The target is a SMI1/KNR4 family protein from Vibrio, possibly only one domain of it: MINIEKKLEELNVILAIEEVNTALPPMPSSASHIVRHYKRSVLFSENVIFKPQYKTSLEGRNGDLSLEVLWGIEDSPFNIEKANQSLKNLEAESDLYSIGGSSGSNHICVSTDDNAIYLFTNGIDMTRFKLFDHADDFFNALTIEKSSGSDNSQTVSVQLDF
The binder is a minibinder of 81 residues, and its starting sequence is: MRRRRRRRRVTIEVPREFVRAVRRRARIIRMLDFTDEEFEESRREVEDLARELAEELGIPDRDLDLLIDLADEVLERARRR

The predicted pose of the binder on its target:
């Protein structure tokens, strides 16, 4: 069983679990098993990526998908209840419970039916893709993407029209 | 000049870290229903990042203002969508 807290620290997350003394709000046990390890939302500053166990056709050239955010229980715009209201507004199947977000504004969910990790797309056909059989597999797969060496300029030129 | 041009083109160098941060924030804003207060707080966080990067990279104040205006436009568009 992976240690989610240690994995998050490896991804340069500063955990502040003790500053959130609130008991977890009602949520599926599949999700509470995960969220209790960080409680406060995580807005990744690093480029956090993973290679799913199951292909989705949405992966980049290197087979990667991104993890941008993990929802939390604090009173903030990144609250897990707000995120799940947004998931419901997208008419996602009722077994999906959002725990985070990926590129393309897609939800990363746990299923209450099989405890697997899914991607729910905010795009064509509102489809769902299985990513991992278990949350442990998902967290174990997270890594920091290294910068490309071929274009290491710290800036990019942008034209602005005024 | 016989008439004022409606458009002026200015080229600025934008930190890649800033582009990534703004794009990430825009994606999250599209996922969630921010209140006006929550959105303003997000804008301010991005502005703070711009100021930090400008100091680190020696970006002049006029270019910093343009970075902030660019980010504001991107985040506002994300909210409307």
């Amino acid at each position: 069983m992976i240690n989610i807290e240690k994995k998050l620290e490896e991804l340069n997350v500063i955990l502040a679990i003790e500053e959130v003394n609130t008991a977890l709000p009602p949520m599926p046990s599949s999700a509470s098993h995960i969220v209790r390890h960080y409680k406060r939302s995580v807005l990744f500053s690093e480029n956090v990526i993973f290679k799913p166990q199951y292909k989705t056709s949405l992966e980049g050239r290197n087979g990667d998908l991104s993890l941008e955010v993990l929802w939390g229980i604090e009173d903030s715009p990144f609250n897990i209840e707000k995120a799940n209201q947004s998931l419901k507004n997208l008419e996602a199947e009722s077994d999906l419970y959002s725990i985070g977000g990926s590129s393309g504004s897609n939800h990363i969910c746990v299923s209450t039916d099989d405890n697997a990790i899914y991607l729910f797309t905010n795009g064509i056909d509102m489809t769902r893709f299985k990513l991992f059989d278990h949350a442990d597999d998902f967290f174990n797969a997270l890594t920091i993407e290294k910068s490309s060496g071929s274009d290491n300029s710290q800036t990019v030129s942008v034209q602005l029209d005024f | 000049m016989r008439r004022r041009r409606r458009r002026r083109r200015v080229t600025i160098e934008v930190p890649r870290e800033f582009v990534r941060a703004v794009r990430r924030r825009a994606r999250i804003i599209r996922m969630l229903d921010f209140t006006d207060e929550e959105f303003e707080e997000s804008r301010r966080e991005v502005e703070d990042l711009a100021r930090e990067l400008a100091e680190e990279l020696g970006i002049p104040d006029r270019d910093l203002d343009l970075l902030i205006d660019l980010a504001d436009e991107v985040l506002e568009r994300a909210r409307r969508r």

The site has two halves. Along one side runs the target's final strand, Thr155 to Asp161, followed by Phe162. The binder's first strand lay beside it in the starting model, with backbone hydrogen bonds from Val10, Ile12 and Val14 to the target's Leu160, Val158 and Val156. The other half is a mostly greasy surface formed by the target's Val69, Trp71, Pro77 and Phe78, with the acidic Glu68 at its edge and Lys82 nearby. The binder's first helix covered much of this surface through Arg24, Arg27, Ile28 and Met31, while Glu38 on its second helix paired with Lys82. Leu66 and Leu70, on the third helix, reached back to Leu160.

Every structure and every binding effect described here was computed; none was measured in a laboratory. Each candidate was compared with the parent sequence, meaning the best-ranked design up to that point.

The first candidate carried one replacement, Arg8 to Glu, in the loop before the binder's first strand. It was predicted to leave binding about unchanged, so the parent sequence stayed as it was. Arg8 had met the target's Phe162 through a backbone hydrogen bond, and Glu8 kept it. A contact made by the backbone probably depends little on the side chain, even when its charge is reversed.

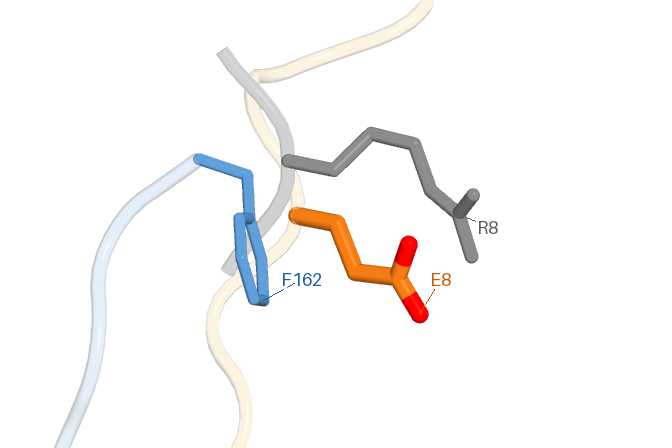
Close-up of Arg8 to Glu, with the old side chain gray, the new one orange and the target's Phe162 blue. Only one of the repeated predictions is pictured each time, with dashes for its possible hydrogen bonds; the discussion ignores those that don't recur across predictions.

The next candidate combined Met31 to Ser, at the end of the first helix, with Leu70 to Ala on the third. It ranked worse in the predictions and was set aside. Met31 had lain against the target's Trp71, Gly101, Ser105 and His107, and Leu70 against Leu160. The new side chains could not be placed reliably, so their contacts are unknown. Both replacements removed greasy bulk, a plausible reason for the loss, but the two effects cannot be separated.

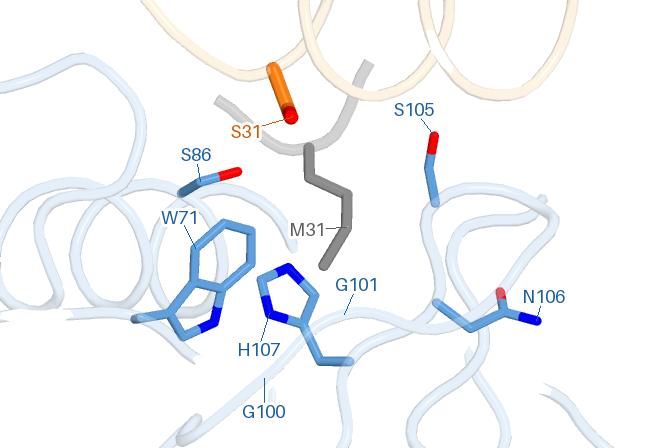
Close-up of Met31 to Ser, with the target's Trp71, Ser86, Gly100, Gly101, Ser105, Asn106 and His107.

Two replacements on the second helix followed: Glu38 to Asp and Leu57 to Tyr. Together they were predicted to boost binding, and this candidate became the parent sequence. Asp38 kept both the salt bridge with the target's Lys82 and the contact with Pro77. Leu57 had only approached Gln154, whereas Tyr57 hydrogen-bonded to it and also rested against Thr155. Tyrosine offers both a polar hydroxyl and a broad ring, which may suit this spot, though the pair was never split.

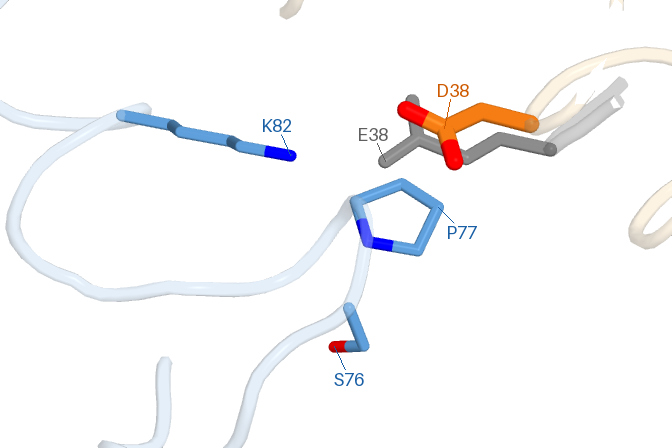
Close-up of Glu38 to Asp, with the target's Ser76, Pro77 and Lys82.

Leu32 to Ile, in the loop after the first helix, was then tried with Leu66 to Val on the third. The pair was expected to hurt binding, and the parent sequence was kept. Ile32 still touched the target's Trp71 and Ala83 but lost Phe78; Val66 came only loosely near Leu160, which Leu66 had covered. Arg20 gained a side-chain hydrogen bond to the backbone of Ser45, evidently without making up the difference. Valine's shorter side chain may explain the weaker contact at 66, but neither replacement can be blamed alone.

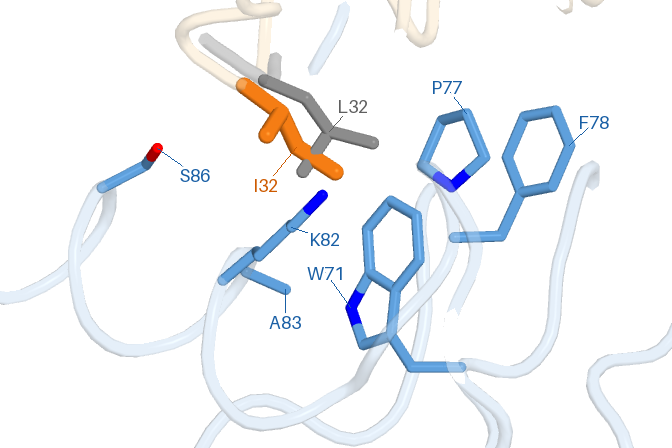
Close-up of Leu32 to Ile, with the target's Trp71, Pro77, Phe78, Lys82, Ala83 and Ser86.

Val19 to Leu was a single replacement on the first helix. It was predicted to stabilize the complex and was carried forward. Val19 had no steady partner on the target, while Leu19 lay against Val156. The extra length of leucine probably let it reach this greasy neighbor. Elsewhere Arg8 gained contact with Phe162, and Leu70 lost its contact with Leu160.

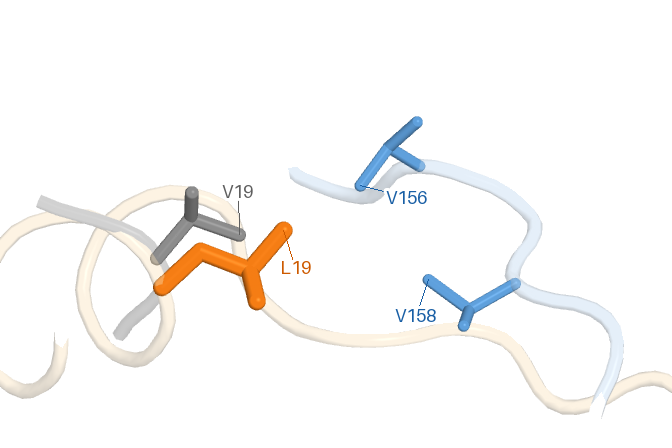
Close-up of Val19 to Leu, with the target's Val156 and Val158.

Arg7 to Gly came next, in the loop near the start of the binder. The candidate ranked level with its parent in the predictions, and the replacement was not kept. Arg7 had formed a salt bridge with the target's Asp161; Gly7, with no side chain to offer, merely came near Phe162. Arg9 had also paired with Asp161 in the starting model, so the charge at 7 may have been partly redundant.

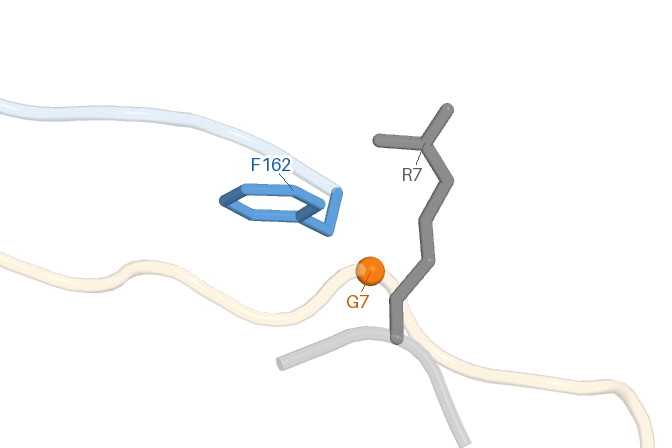
Close-up of Arg7 to Gly, with the old binder laid onto the new pose and the target's Phe162 shown.

Phe34 to Leu changed the loop leading into the second helix. This candidate was expected to bind better and became the parent sequence. Phe34 had touched the target's Pro77 and Phe78, and Leu34 kept only Pro77. Meanwhile, Ile28 reached Leu43 and Glu41 settled against Pro77, while Arg8 lost Phe162. With contacts both gained and lost, the list does not settle why the smaller side chain did better.

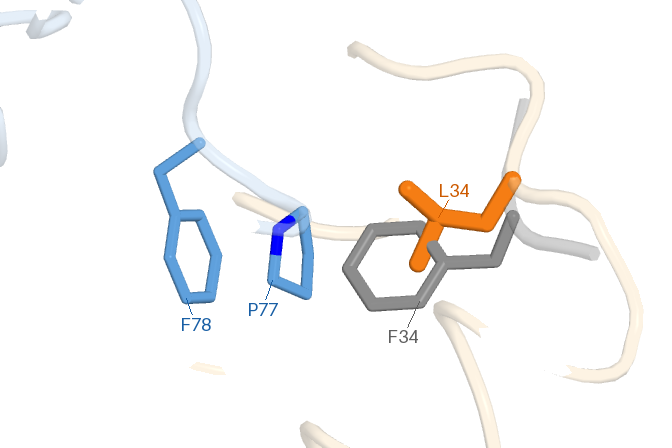
Close-up of Phe34 to Leu, with the target's Pro77 and Phe78.

On the first helix, Arg25 to Lys exchanged one positive side chain for another. It was predicted to diminish binding severely, and the parent sequence was retained. Arg25 had lain against the target's Phe78; Lys25 came only loosely near Phe78 and Leu43. Since the charge was preserved, its loss cannot be the reason. One weakened contact seems too little to account for so large a fall, which remains largely unexplained.

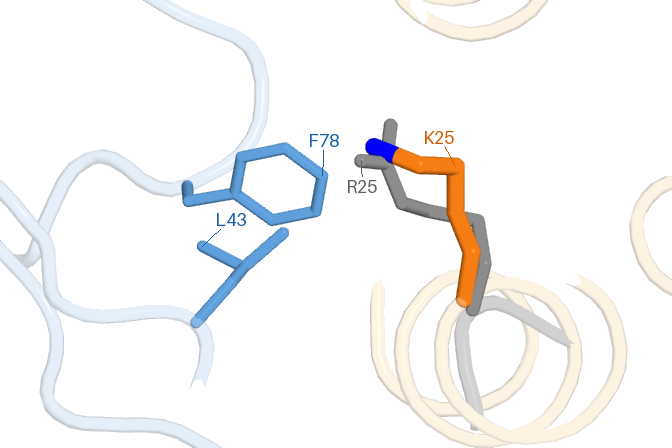
Close-up of Arg25 to Lys, with the target's Leu43 and Phe78.

Tyrosine was then placed at two positions: Val10 to Tyr on the first strand and Arg24 to Tyr on the first helix. The double candidate ranked far worse in the predictions and was dropped. Val10 had paired with Leu160 through its backbone and touched Phe162. Arg24 had used its side chain to hydrogen-bond to the backbone of Phe44, and had lain against Glu68. Neither tyrosine could be positioned reliably. Losing a positive charge beside Glu68 may have contributed, but the pair hides each share.

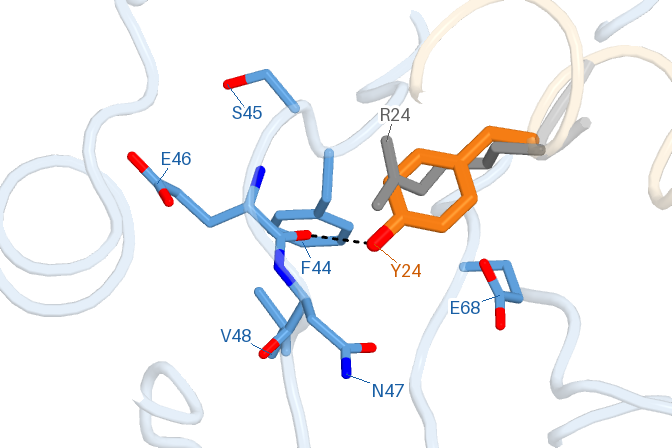
Close-up of Arg24 to Tyr, with the target's Phe44, Ser45, Glu46, Asn47, Val48 and Glu68.

Ile12 to Leu, on the first strand, was joined by Ser42 to Ile on the second helix. Together they were expected to help, and both entered the parent sequence. Leu12 kept the backbone hydrogen bond with Val158 but lost the side-chain contact with Leu160. Ser42 had only skirted Pro77 and Phe78, whereas Ile42 lay firmly against both, as a greasy side chain might be expected to do. Arg24 also gained a salt bridge with Glu68 and a hydrogen bond to the backbone of Glu46. Arg25 and Leu32 lost Phe78, and Leu34 lost Pro77. The gain belongs to the pair.

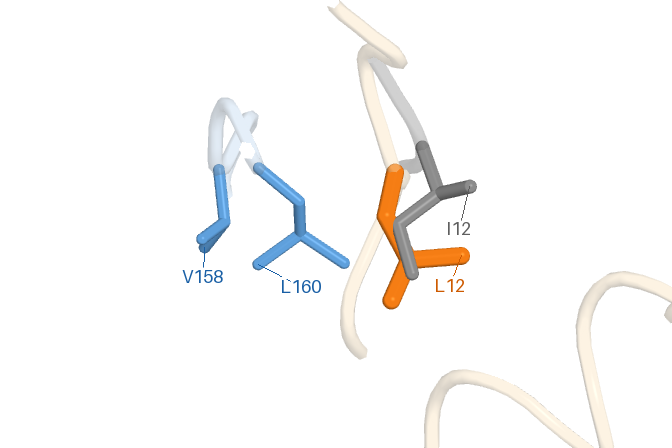
Close-up of Ile12 to Leu, with the target's Val158 and Leu160.

Arg8 to Glu returned in this new background, alongside Glu73 to Asp on the third helix. The predicted ranking hardly moved, and neither replacement was adopted. Glu8 kept the backbone hydrogen bond with Phe162 but lost the side-chain contact. Residue 73 had no steady contact with the target before or after. The surviving backbone bond may again explain the tolerance at 8.

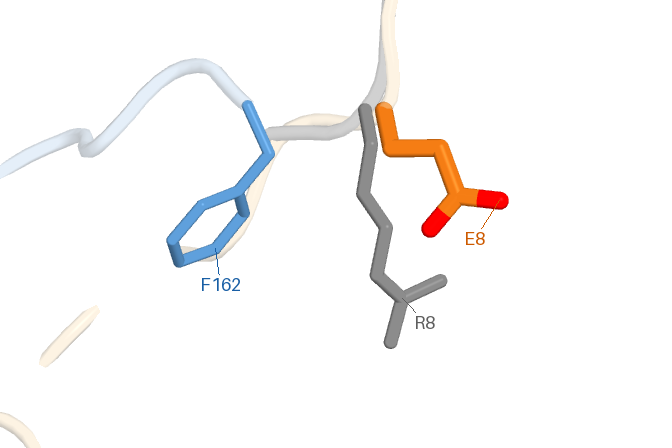
Close-up of Arg8 to Glu in the newer parent sequence, with the target's Phe162.

Arg7 to Gly and Arg8 to Glu were next combined. The candidate was predicted to bind about as well as its parent, which stayed in place. Arg7 had been only near Asp161, and Gly7 touched nothing. Glu8 lost both the backbone bond and the side-chain contact with Phe162, while Arg4 moved against that residue. This replacement contact may have offset some of the loss, suggesting a forgiving end of the binder.

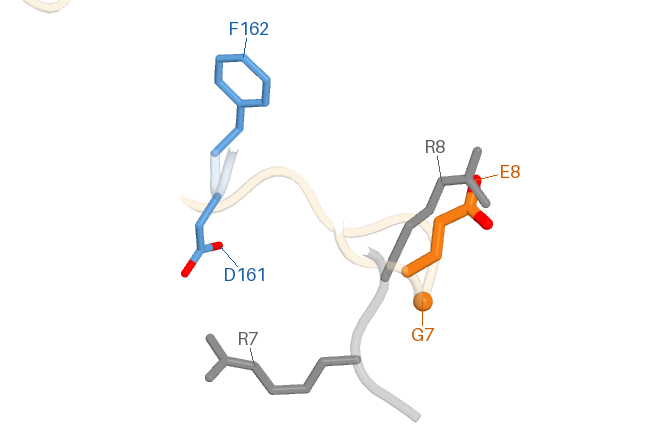
Close-up of Arg7 to Gly and Arg8 to Glu, with the target's Asp161 and Phe162.

Ile28 to Leu on the first helix was paired with Asp38 to Tyr on the second. This candidate was predicted to destabilize the complex strongly, and it was rejected. Ile28 had filled a greasy area among Val69, Trp71 and Phe78; Asp38 had held Lys82 by a salt bridge and touched Pro77. Neither new side chain had a dependable position. Tyrosine cannot supply aspartate's negative charge to Lys82, a possible part of the loss, but the share due to Leu28 is unknown.

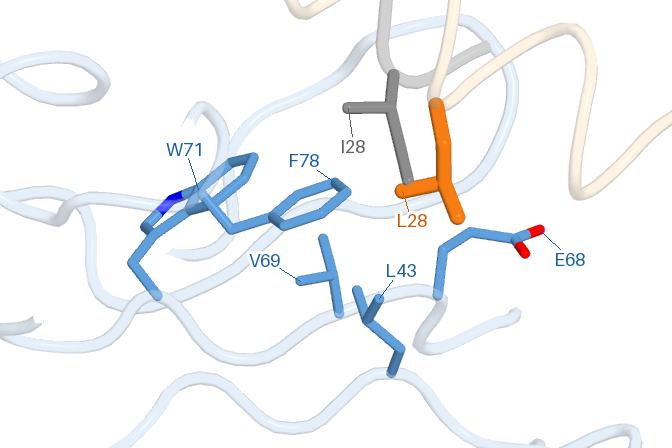
Close-up of Ile28 to Leu, with the target's Leu43, Glu68, Val69, Trp71 and Phe78.

Two positive side chains on the first helix were then reversed: Arg20 to Glu and Arg24 to Glu. Binding was predicted to fall sharply, so the parent sequence stood. Arg20 had been only near Ser45 and Asn47. Arg24 had done far more, with a salt bridge to Glu68 and hydrogen bonds to Asn47 and to the backbones of Phe44 and Glu46. Glu24 made only loose approaches to Leu43, Phe44 and Glu68. A negative charge near Glu68 is a likely cause, though the pair leaves it unproven.

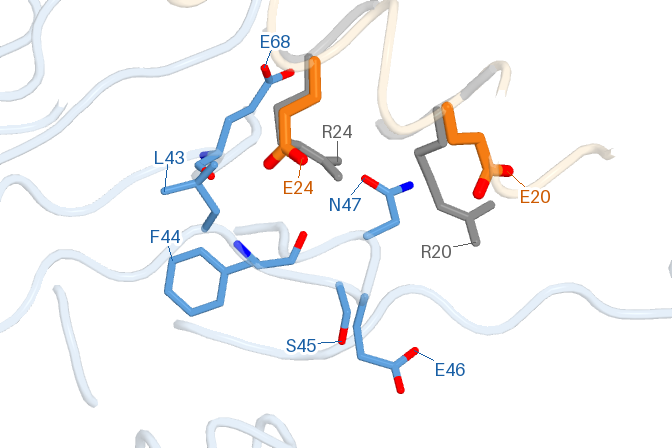
Close-up of Arg20 to Glu and Arg24 to Glu, with the target's Leu43, Phe44, Ser45, Glu46, Asn47 and Glu68.

Val10 to Met tested another greasy side chain on the first strand. It ranked about even with the parent in the predictions and was not carried forward. Met10 kept the backbone hydrogen bond with Leu160 and the contact with Phe162. Both side chains are greasy, which probably explains why the exchange mattered so little.

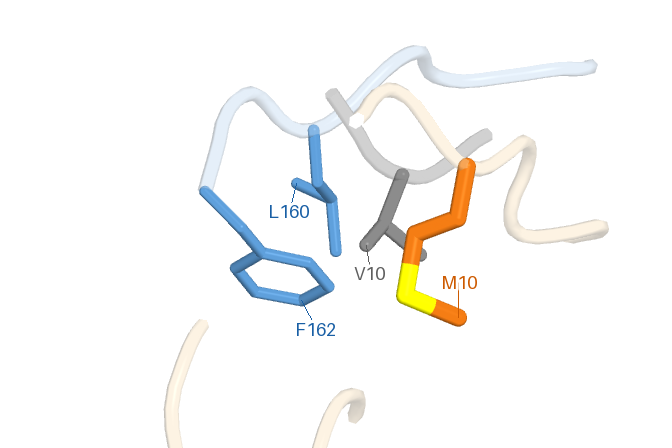
Close-up of Val10 to Met, with the target's Leu160 and Phe162.

Glu13 to His on the first strand came with Met31 to Gly on the first helix. The pair was expected to hurt binding badly and was discarded. His13 kept a hydrogen bond to Ser157 but lost the one to Thr155. Gly31 gave up the contacts of Met31 with Trp71, Gly101, Ser105 and His107, leaving a hydrogen bond from its backbone to Ser105. Removing the whole methionine side chain probably cost much, but His13 may have contributed.

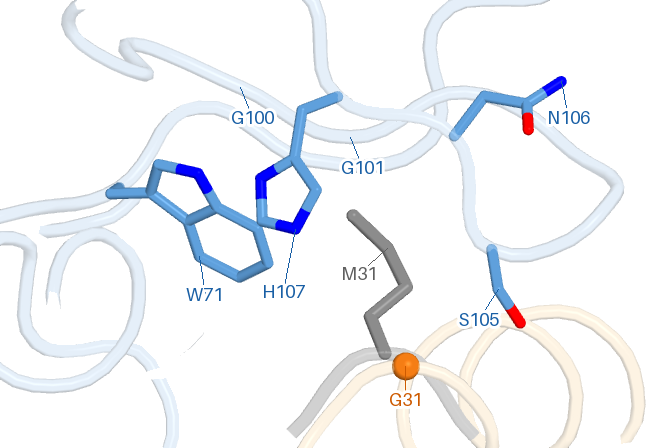
Close-up of Met31 to Gly, with the target's Trp71, Gly100, Gly101, Ser105, Asn106 and His107.

Leu12 to Asn, on the first strand, was combined with Glu41 to Lys on the second helix. The predictions showed no clear change, and the parent sequence was kept. Asn12 retained the backbone hydrogen bond with Val158 and touched Leu160; Lys41 still lay against Pro77, as Glu41 had. These preserved contacts may explain the even result, though opposing effects could also have canceled.

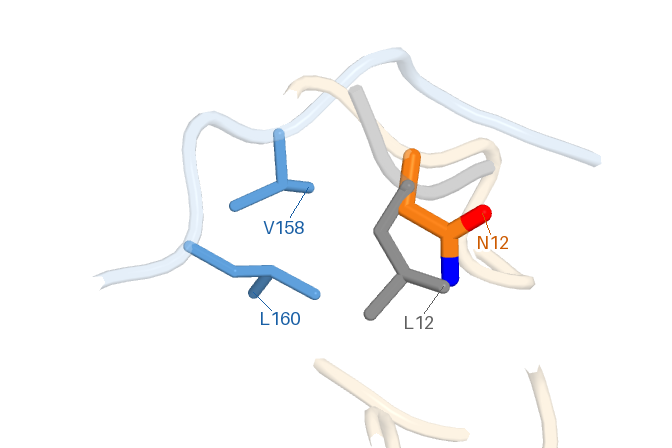
Close-up of Leu12 to Asn, with the target's Val158 and Leu160.

Finally, Arg24 to Asp changed that position alone. It was predicted to diminish binding greatly, and the parent sequence again survived. Asp24 lost the salt bridge and all the hydrogen bonds of Arg24, and placed a negative charge close to the negative Glu68. Repulsion there, added to the lost bonds, is a reasonable inference. Arg23 gained a hydrogen bond to Asn47, but this did not rescue the candidate.

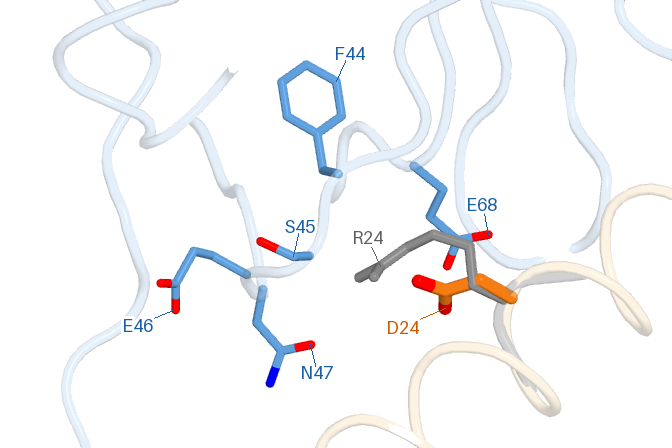
Close-up of Arg24 to Asp, with the target's Phe44, Ser45, Glu46, Asn47 and Glu68.

The best-ranked design overall was therefore the candidate that introduced Leu12 and Ile42, which also carried Leu19, Leu34, Asp38 and Tyr57. It was predicted to bind far better than the starting design, and its sequence is: MRRRRRRRRVTLEVPREFLRAVRRRARIIRMLDLTDEDFEEIRREVEDLARELAEEYGIPDRDLDLLIDLADEVLERARRR

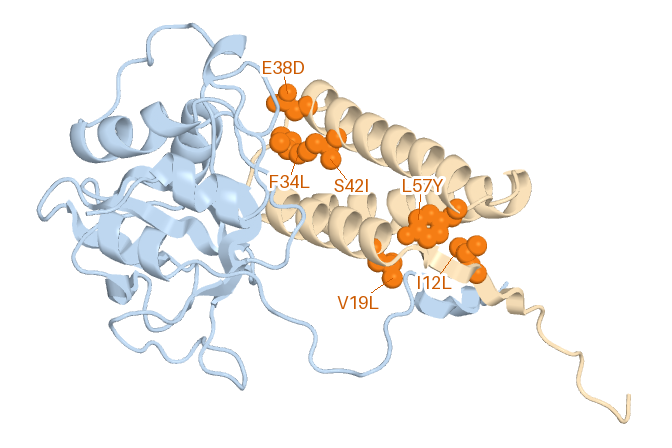
The whole final complex, with the target pale blue, the binder pale orange, and the side chains that differ from the start shown as orange spheres.

What does this target want from a binder? The predictions favor arginine at 24, where it can pair with Glu68 and hydrogen-bond around Phe44 to Asn47. Aspartate alone was strongly unfavorable there, and glutamate and tyrosine failed in pairs. Arginine also appears important at 25, since even lysine ranked far worse, for reasons the contacts do not make clear.

Over the greasy surface, the predictions favor keeping Met31 and Ile28, and adding Ile42 beside Pro77 and Phe78. Serine or glycine at 31 is best avoided, though each was tested with a partner. A negative side chain at 38 suits Lys82; tyrosine there failed only alongside Leu28. Leucine was favored at 34, and the pair Ile32 and Val66 was not.

Along the target's final strand, backbone pairing matters alongside side-chain choice. Position 10 accepted valine or methionine, and 12 accepted leucine or, in a pair, asparagine. Leu19 helped on its own, while Tyr57 helped together with Asp38. Positions 7 and 8 tolerated change, so they look like poor places to seek large gains. The broad lesson is to match charge at Glu68 and Lys82, keep greasy bulk over Trp71 and Phe78, and preserve the strand pairing.